The target was a tetratricopeptide repeat protein from Deinococcus.

Target sequence: MQSAPSKHAVGSLPTDIVALRISHCRAEHAEGGAQYHLAVRHYRDCLEAAERREDARATQFFALKLAACYDMMGFAEKADEFRALASTDLGDTPLLG

Starting binder sequence: NEAKKRRLVELANELQRLGRQLKASSDPAEQAELIRQIGEVKDKIEEIIDQSPDAFRTEDDPDIVRILNIYHLVSYYASQLQ

Co-folded model of the target and the binder:
């Protein structure tokens, strides 16, 4: 039995964009302090949210951040996985989210 | 919380100004200095956000939304230039 495809994500802006942006700030703060495994937790939250929103540019951005963090932790294969995830040409980011 | 929000607004305005200057620049030395200054302003924003978990409970506040959006967009643009 084949299930019907789900509808794509709800159309436009979720009201919880602030939560995503706060996770971004926390991720960068942890990364700046060289707490890379904490940064990865926050960046994964960001990536998941970007994917739910179908925001391909944000998805690319956070995947590259994860790759950089995993490189700093010495996990090059993991970093390569996230670089591969990010390898889509998406053009410019819209000015206002 | 109100004083922190006013500080965040000031920092976001500065970050936006630096981001606009970075977008307008084609000189690598100028770009590197702007990226450094952007990092300093971002650090201050991040510190305030990290010290004040309750600040994001006002997530319907247009000022908070604007502050965080500027933070994201400038971070994104700066990272493309390395």
């Amino acid at each position: 039995m084949q299930s019907a495809p789900s509808k794509h994500a709800v159309g436009s802006l979720p009201t919880d964009i602030v939560a995503l942006r706060i996770s971004h700030c926390r991720a960068e703060h942890a990364e700046g302090g060289a707490q890379y495994h904490l940064a990865v937790r926050h960046y994964r939250d960001c990536l998941e949210a970007a994917e739910r929103r179908e925001d391909a540019r944000a998805t690319q951005f956070f995947a590259l951040k994860l790759a950089a963090c995993y490189d700093m932790m010495g996990f090059a294969e993991k970093a390569d996985e996230f670089r591969a995830l990010a390898s889509t040409d998406l053009g410019d980011t819209p000015l206002l989210g | 919380n109100e004083a922190k929000k006013r500080r965040l607004v000031e920092l976001a305005n500065e970050l936006q100004r630096l981001g606009r200057q970075l977008k307008a620049s084609s000189d690598p030395a100028e770009q590197a200095e702007l990226i450094r200054q952007i990092g300093e302003v971002k650090d201050k924003i991040e510190e305030i956000i990290d010290q004040s978990p309750d600040a994001f409970r006002t997530e319907d506040d247009p000022d908070i939304v604007r502050i965080l959006n500027i933070y994201h967009l400038v971070s994104y643009y700066a990272s493309q230039l390395q």

All structures and binding effects here were computed rather than measured, and they may be mistaken.

## Design 1: V9I

V9I, in the binder's first helix, was expected to weaken the complex with the target. Neither the starting binder nor this variant could be placed on the target with confidence, so there were no contacts to explain the cost of the slightly larger side chain. The starting sequence remained the best design so far.

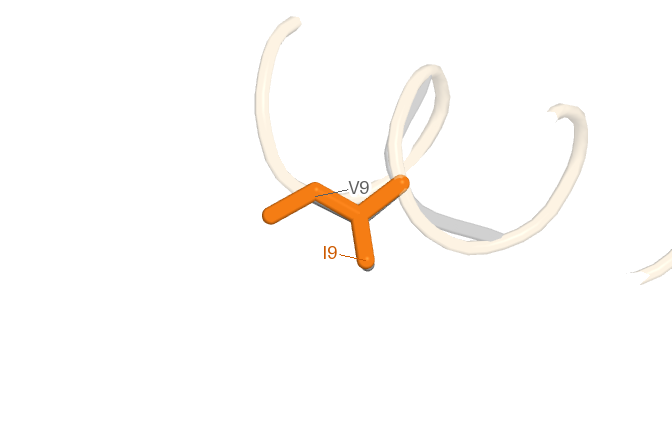
V9I, with the old binder laid onto the new pose, the old side chain gray and the new one orange; target residues, blue in close-ups, are too distant to appear here. Dashes in these pictures mark polar contacts in a single prediction; a bond that most other predictions lack is treated as absent in the text.

## Design 2: L73D

With L73D, in the third helix, the binder's predicted grip on the target tightened. The leucine version had no reliable placement, and the new aspartate made no consistent contact with the target, so the benefit appeared to be indirect. One possibility is that removing an exposed hydrophobic side chain discouraged competing ways of docking. L73D was carried forward.

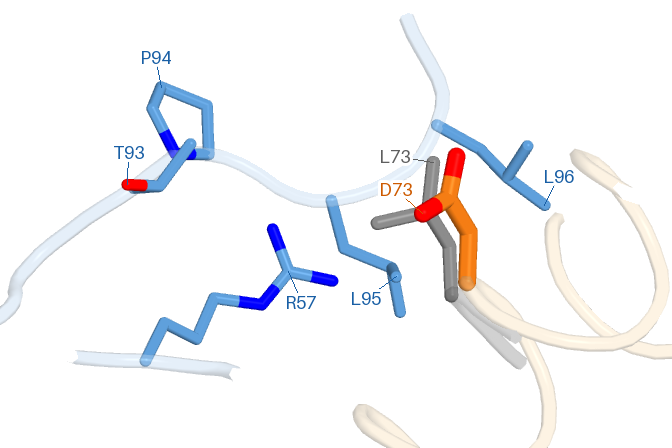
L73D, shown with target residues R57, T93, P94, L95 and L96.

## Design 3: P53E

The computed verdict on P53E was an improved binder. In the loop after the binder's second helix, the proline only grazed target R26, and the glutamate did no more, so the contacts did not account for the gain. A negative charge near that arginine may have helped, as may the extra backbone freedom that comes with losing a proline. P53E joined L73D in the best design so far.

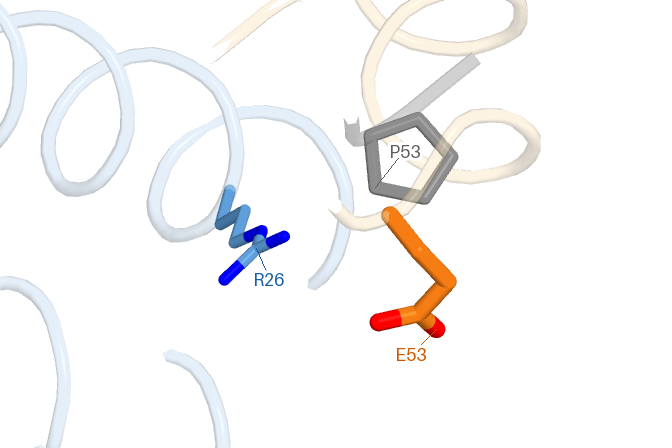
P53E beside target R26.

## Design 4: K42Y

K42Y was predicted to weaken the complex greatly. From the binder's second helix, K42 had formed a salt bridge with target E28; with tyrosine there, the binder no longer had a dependable position on the target. A bulky, neutral ring cannot supply the lysine's positive charge, which suggested that this charge pair helped to locate the helix. The lysine was kept.

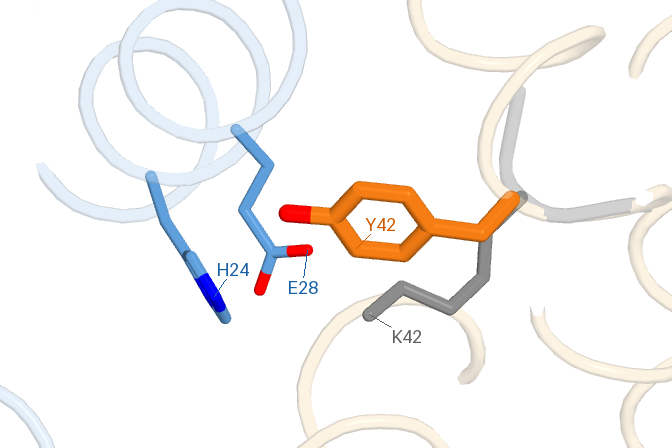
K42Y near target H24 and E28, with the variant laid onto the earlier design's pose.

## Design 5: L68A

The modelled grip of the L68A variant loosened sharply. L68, in the binder's third helix, had nestled against target V18, R21 and I22, a largely hydrophobic patch to which the carbon chain of arginine can contribute. The alanine variant could not be docked with confidence, probably because a lone methyl group was too short to cover that surface. The leucine stayed.

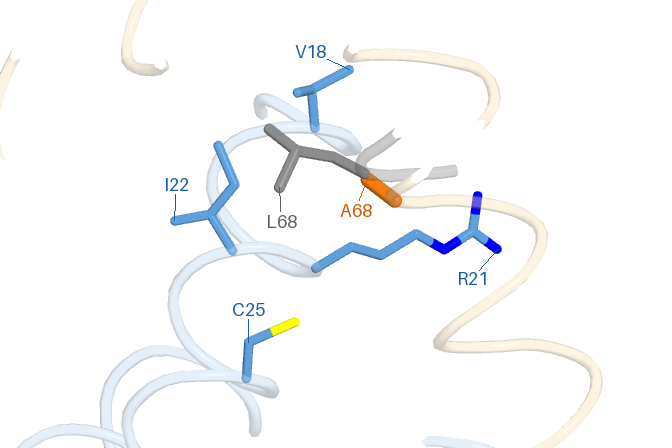
L68A among target V18, R21, I22 and C25.

## Design 6: Y71M

For Y71M, the prediction was a severely impaired binder. The tyrosine, also in the third helix, had rested against target H24 and C25, whereas methionine left the binding arrangement uncertain. Methionine is hydrophobic but narrow and flexible, and it apparently could not stand in for the broad, rigid face of a ring. The replacement was dropped.

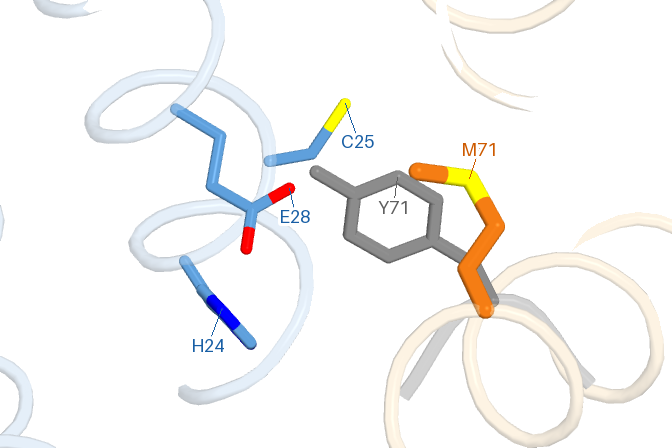
Y71M with target H24, C25 and E28.

## Design 7: Y76N

Y76N was expected to give a much weaker complex. Farther along the binder's third helix, Y76 had leaned on target R57 and F61, and with asparagine no trustworthy pose emerged. A short polar amide was probably a poor partner for the phenylalanine ring, which is better covered by a nonpolar surface. The best design so far was unchanged.

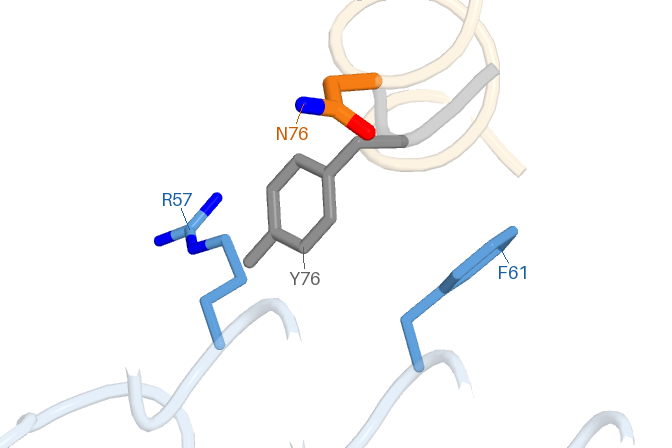
Y76N next to target R57 and F61.

## Design 8: S75P

With S75P, the predicted grip slackened greatly. The binder's serine had only brushed target H24, E28 and F61, yet the variant had no convincing placement. Proline lacks the backbone amide hydrogen that a helix relies on, so it may have distorted the third helix and displaced the contacting residues on either side. S75 was retained.

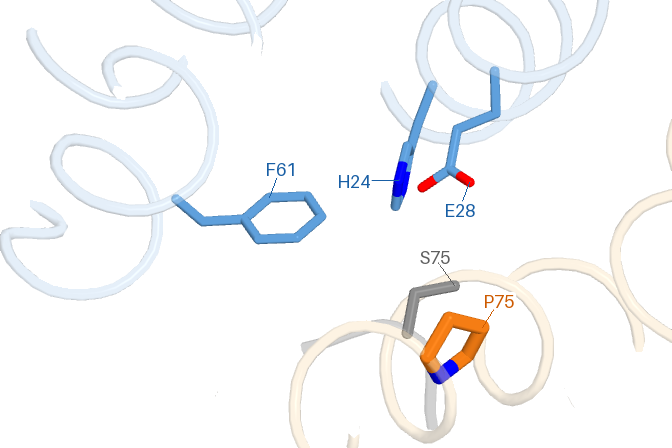
S75P near target H24, E28 and F61, with the variant laid onto the earlier design's pose.

## Design 9: E46A

The computed verdict on E46A was an impaired binder. In the second helix, E46 had lain against target E28 and H29, despite sharing a negative charge with E28. Alanine removed that pairing of like charges and touched target C25 and H29. Elsewhere, binder I49 gained contact with target I22, while binder D50 lost contact with target H29. The longer side chain's packing seemed to outweigh any repulsion, and E46 was kept.

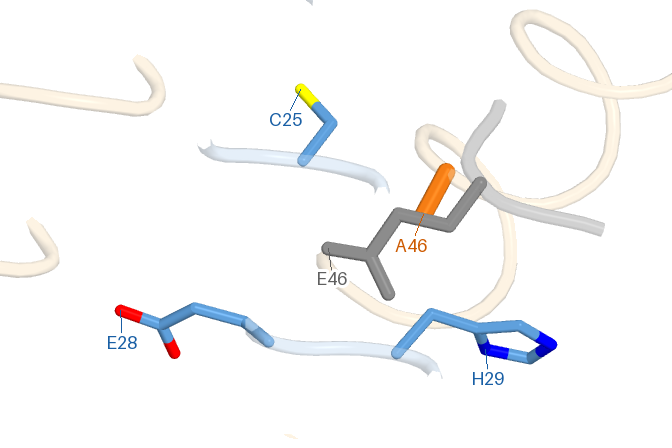
E46A with target C25, E28 and H29.

## Design 10: H72E

H72E was predicted to weaken the complex. From the binder's third helix, the histidine had pressed against target R21 and F62 and hydrogen-bonded to target H24. Glutamate instead formed a salt bridge with R21, and the binder adopted a different pose. The new charge pair apparently did not repay the loss of the ring's packing and hydrogen bond, so the histidine stayed.

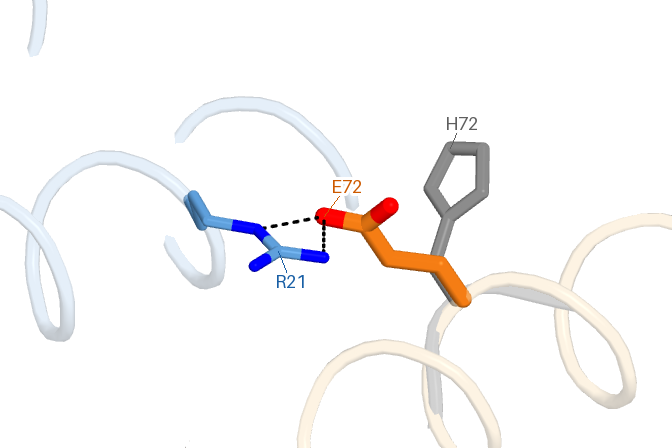
H72E and target R21, with the old binder laid onto the new pose.

## Design 11: L81I

The modelled grip of the L81I variant neither tightened nor loosened appreciably. This position lay at the end of the binder's third helix, where neither leucine nor isoleucine made a lasting contact with the target. Little effect was consistent with an exchange of similar side chains away from the interface. The replacement was not carried forward.

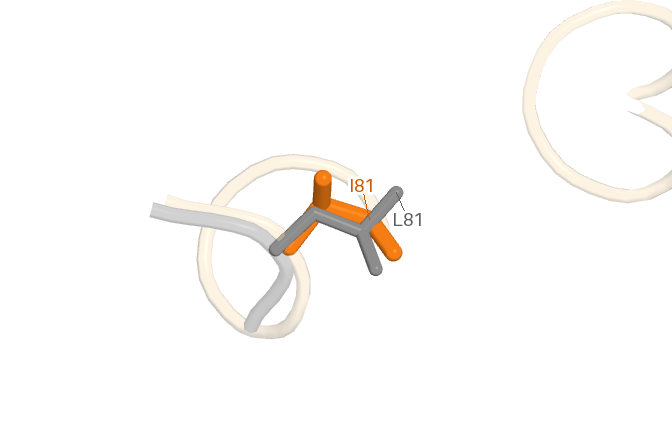
L81I, with the old binder laid onto the new pose and no target residue near enough to be drawn.

## Design 12: E53I

E53I yielded what was predicted to be a far poorer binder. The loop glutamate had made only glancing contact with target R26, but with isoleucine the binder could no longer be positioned reliably. Glutamate had now outperformed both proline and isoleucine, suggesting that polarity or negative charge mattered more here than the slight contact implied. E53 remained.

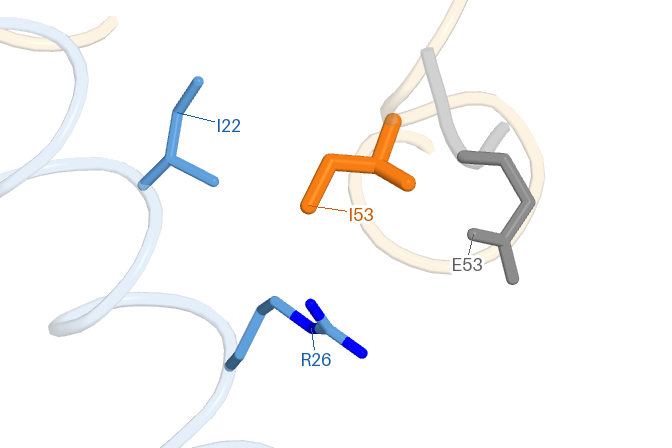
E53I alongside target I22 and R26.

## Design 13: Y76L

Y76L was expected to strengthen the complex greatly. Leucine kept the tyrosine's contacts with target R57 and F61 and also reached target A58. Elsewhere, binder E53 gained a backbone hydrogen bond with target R26. A compact, branched hydrophobic side chain may have let the binder seat better than tyrosine did, while supplying the nonpolar surface that asparagine lacked. Y76L became part of the best design so far.

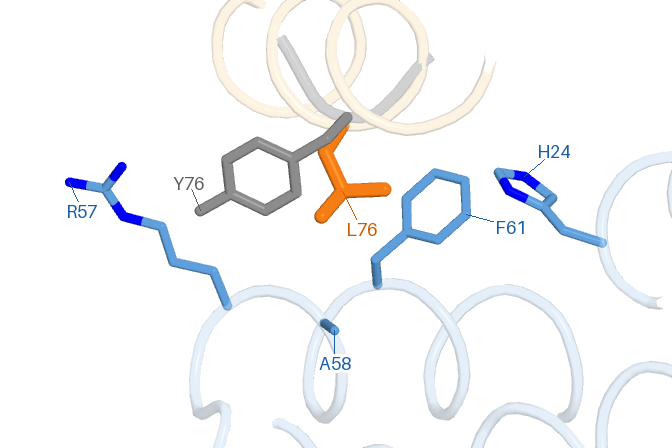
Y76L among target H24, R57, A58 and F61.

## Design 14: L68F

With L68F, the computed grip loosened. Phenylalanine still lay against target R21 and I22 but gave up the leucine's contact with target V18, and binder H72 lost its hydrogen bond to target H24. Taken with L68A, this suggested a patch suited to leucine's size and shape, with alanine too small and an aromatic ring awkward to accommodate. L68 was kept.

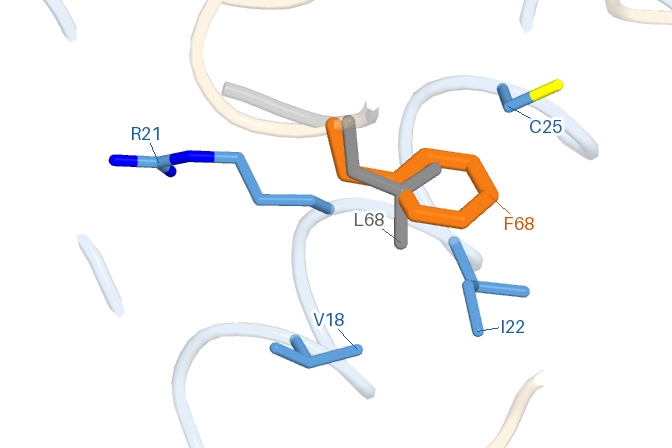
L68F with target V18, R21, I22 and C25.

## Design 15: S75Y

The predicted verdict on S75Y was a heavily impaired binder. Serine had sat just within reach of target H24, E28 and F61, and tyrosine left no well-defined binding pose. There was probably too little room for a large ring. Together with the proline result, this pointed to a need for a small residue that leaves the helix intact, and the serine stayed.

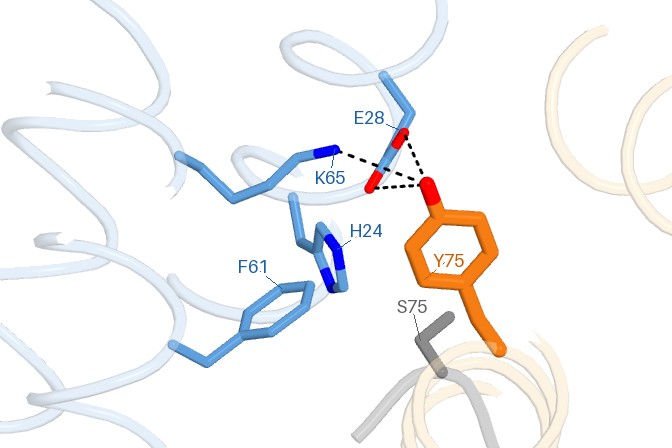
S75Y near target H24, E28, F61 and K65.

## Design 16: L76F

L76F was expected to weaken the complex severely. Phenylalanine retained the leucine's contacts with target R57, A58 and F61 and added target H24 and F62. However, binder H72 lost both its hydrogen bond to H24 and its packing against F62, and binder E53 lost its backbone hydrogen bond with target R26. The ring seemed to gain its contacts at the expense of the wider interface. L76 was retained.

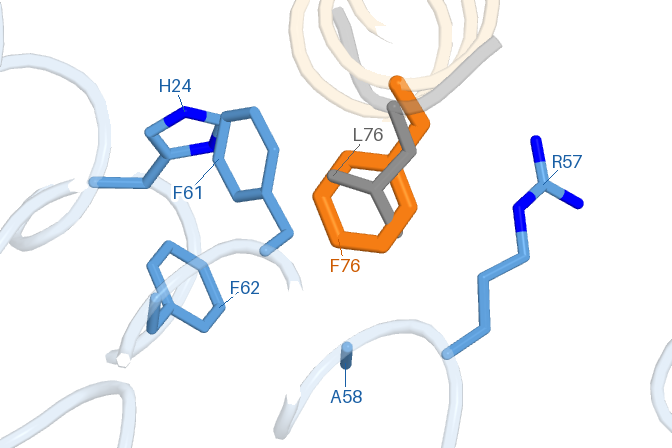
L76F among target H24, R57, A58, F61 and F62.

## Design 17: H72F

The predicted grip of the H72F variant loosened. Phenylalanine touched target R21, H24, A58, F61 and F62, a wider surface than histidine had, but could not form the hydrogen bond to H24. Binder L68 also lost contact with target I22, and binder L76 with target A58. Histidine's advantage over both glutamate and phenylalanine probably lay in combining a modest ring with hydrogen bonding. H72 stayed.

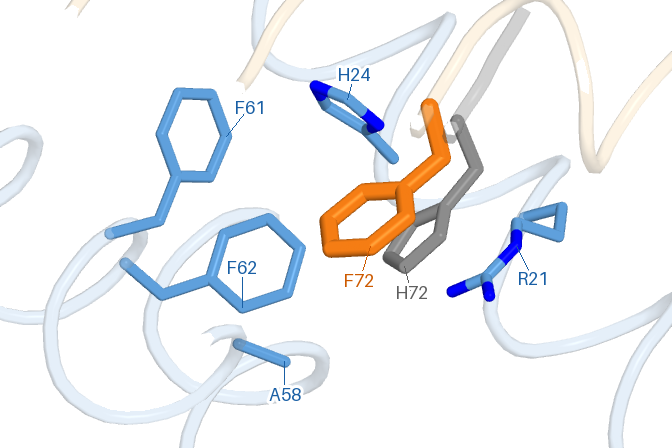
H72F with target R21, H24, A58, F61 and F62.

## Design 18: Y71D

For Y71D, the computed result was a much poorer binder. The tyrosine's packing against target H24 and C25 gave way to a salt bridge with target R21, and the pose shifted. Binder E46 also paired with R21, while binder E53 met target I22 and formed a salt bridge with target R26. In exchange, binder E46 left target E28 and H29, and binder D50 left H29. The added salt bridges apparently could not make up for the lost packing, and Y71 was kept.

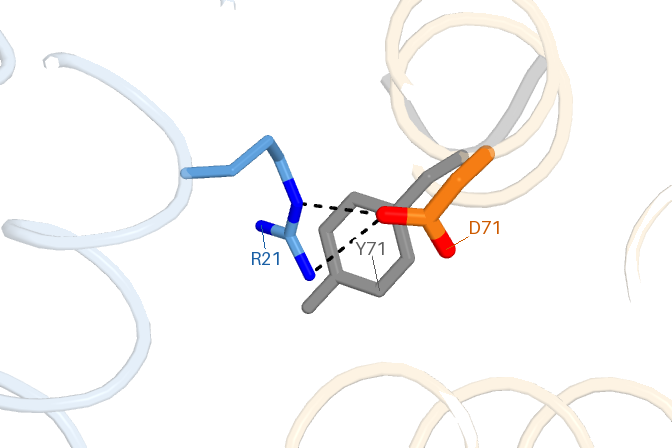
Y71D and target R21, with the old binder laid onto the new pose.

## Design 19: D50H

D50H was expected to leave the strength of the complex essentially unchanged. Late in the binder's second helix, histidine rested against target H29 as aspartate had. Binder E47 gained a hydrogen bond to H29 without any clear overall benefit. The position seemed not to depend on a negative charge, and the replacement was not carried forward.

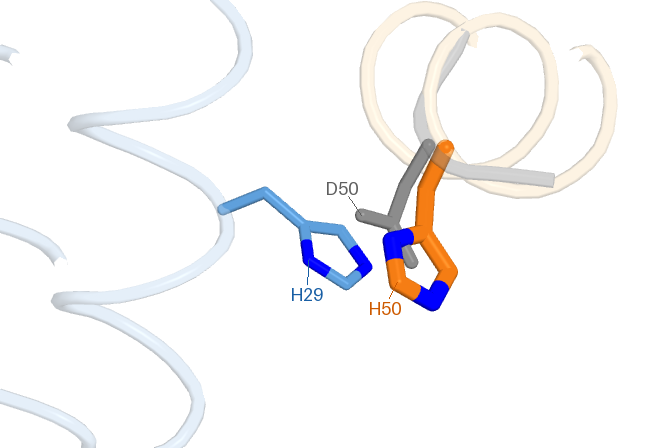
D50H beside target H29.

## The best design overall

Design 13, carrying L73D, P53E and Y76L, ranked highest. It was predicted to bind far better than the starting sequence, and its interface was modelled with confidence.

Final binder sequence: NEAKKRRLVELANELQRLGRQLKASSDPAEQAELIRQIGEVKDKIEEIIDQSEDAFRTEDDPDIVRILNIYHDVSLYASQLQ

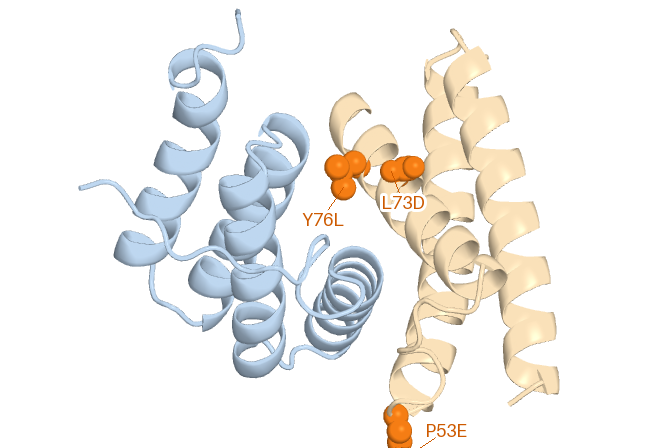
The whole final complex, with the target pale blue, the binder pale orange and the side chains changed by P53E, L73D and Y76L as orange spheres.

## What the predictions favored

The predictions favored a third binder helix with closely fitted side chains. This meant leucine at 68 against target V18, R21 and I22; tyrosine at 71 against target H24 and C25; histidine at 72 against target R21 and F62, with a hydrogen bond to H24; and leucine at 76 against target R57, A58 and F61. A small serine was preferred at 75, and aspartate over leucine at 73, although it made no steady contact. Binder N69 hydrogen-bonded to target R21 and binder S79 touched target F61, but neither was varied.

In the second helix and the following loop, the predictions favored a positive residue at 42 opposite target E28, glutamate over alanine at 46 against target C25, E28 and H29, and glutamate at 53 near target R26. Position 50 accepted aspartate or histidine beside target H29. Binder I49 against target C25 and binder R57 against target I22 completed the interface and went untested.

The changes to avoid, by these predictions, were proline or bulk at 75, very small or polar residues in place of the contacting leucines (alanine at 68, asparagine at 76), aromatic rings at those same sites, and loss of the ring at 71, the hydrogen-bonding ring at 72 or the charges at 42 and 53. Extra contacts and new salt bridges did not improve predicted binding when they displaced existing packing and hydrogen bonds.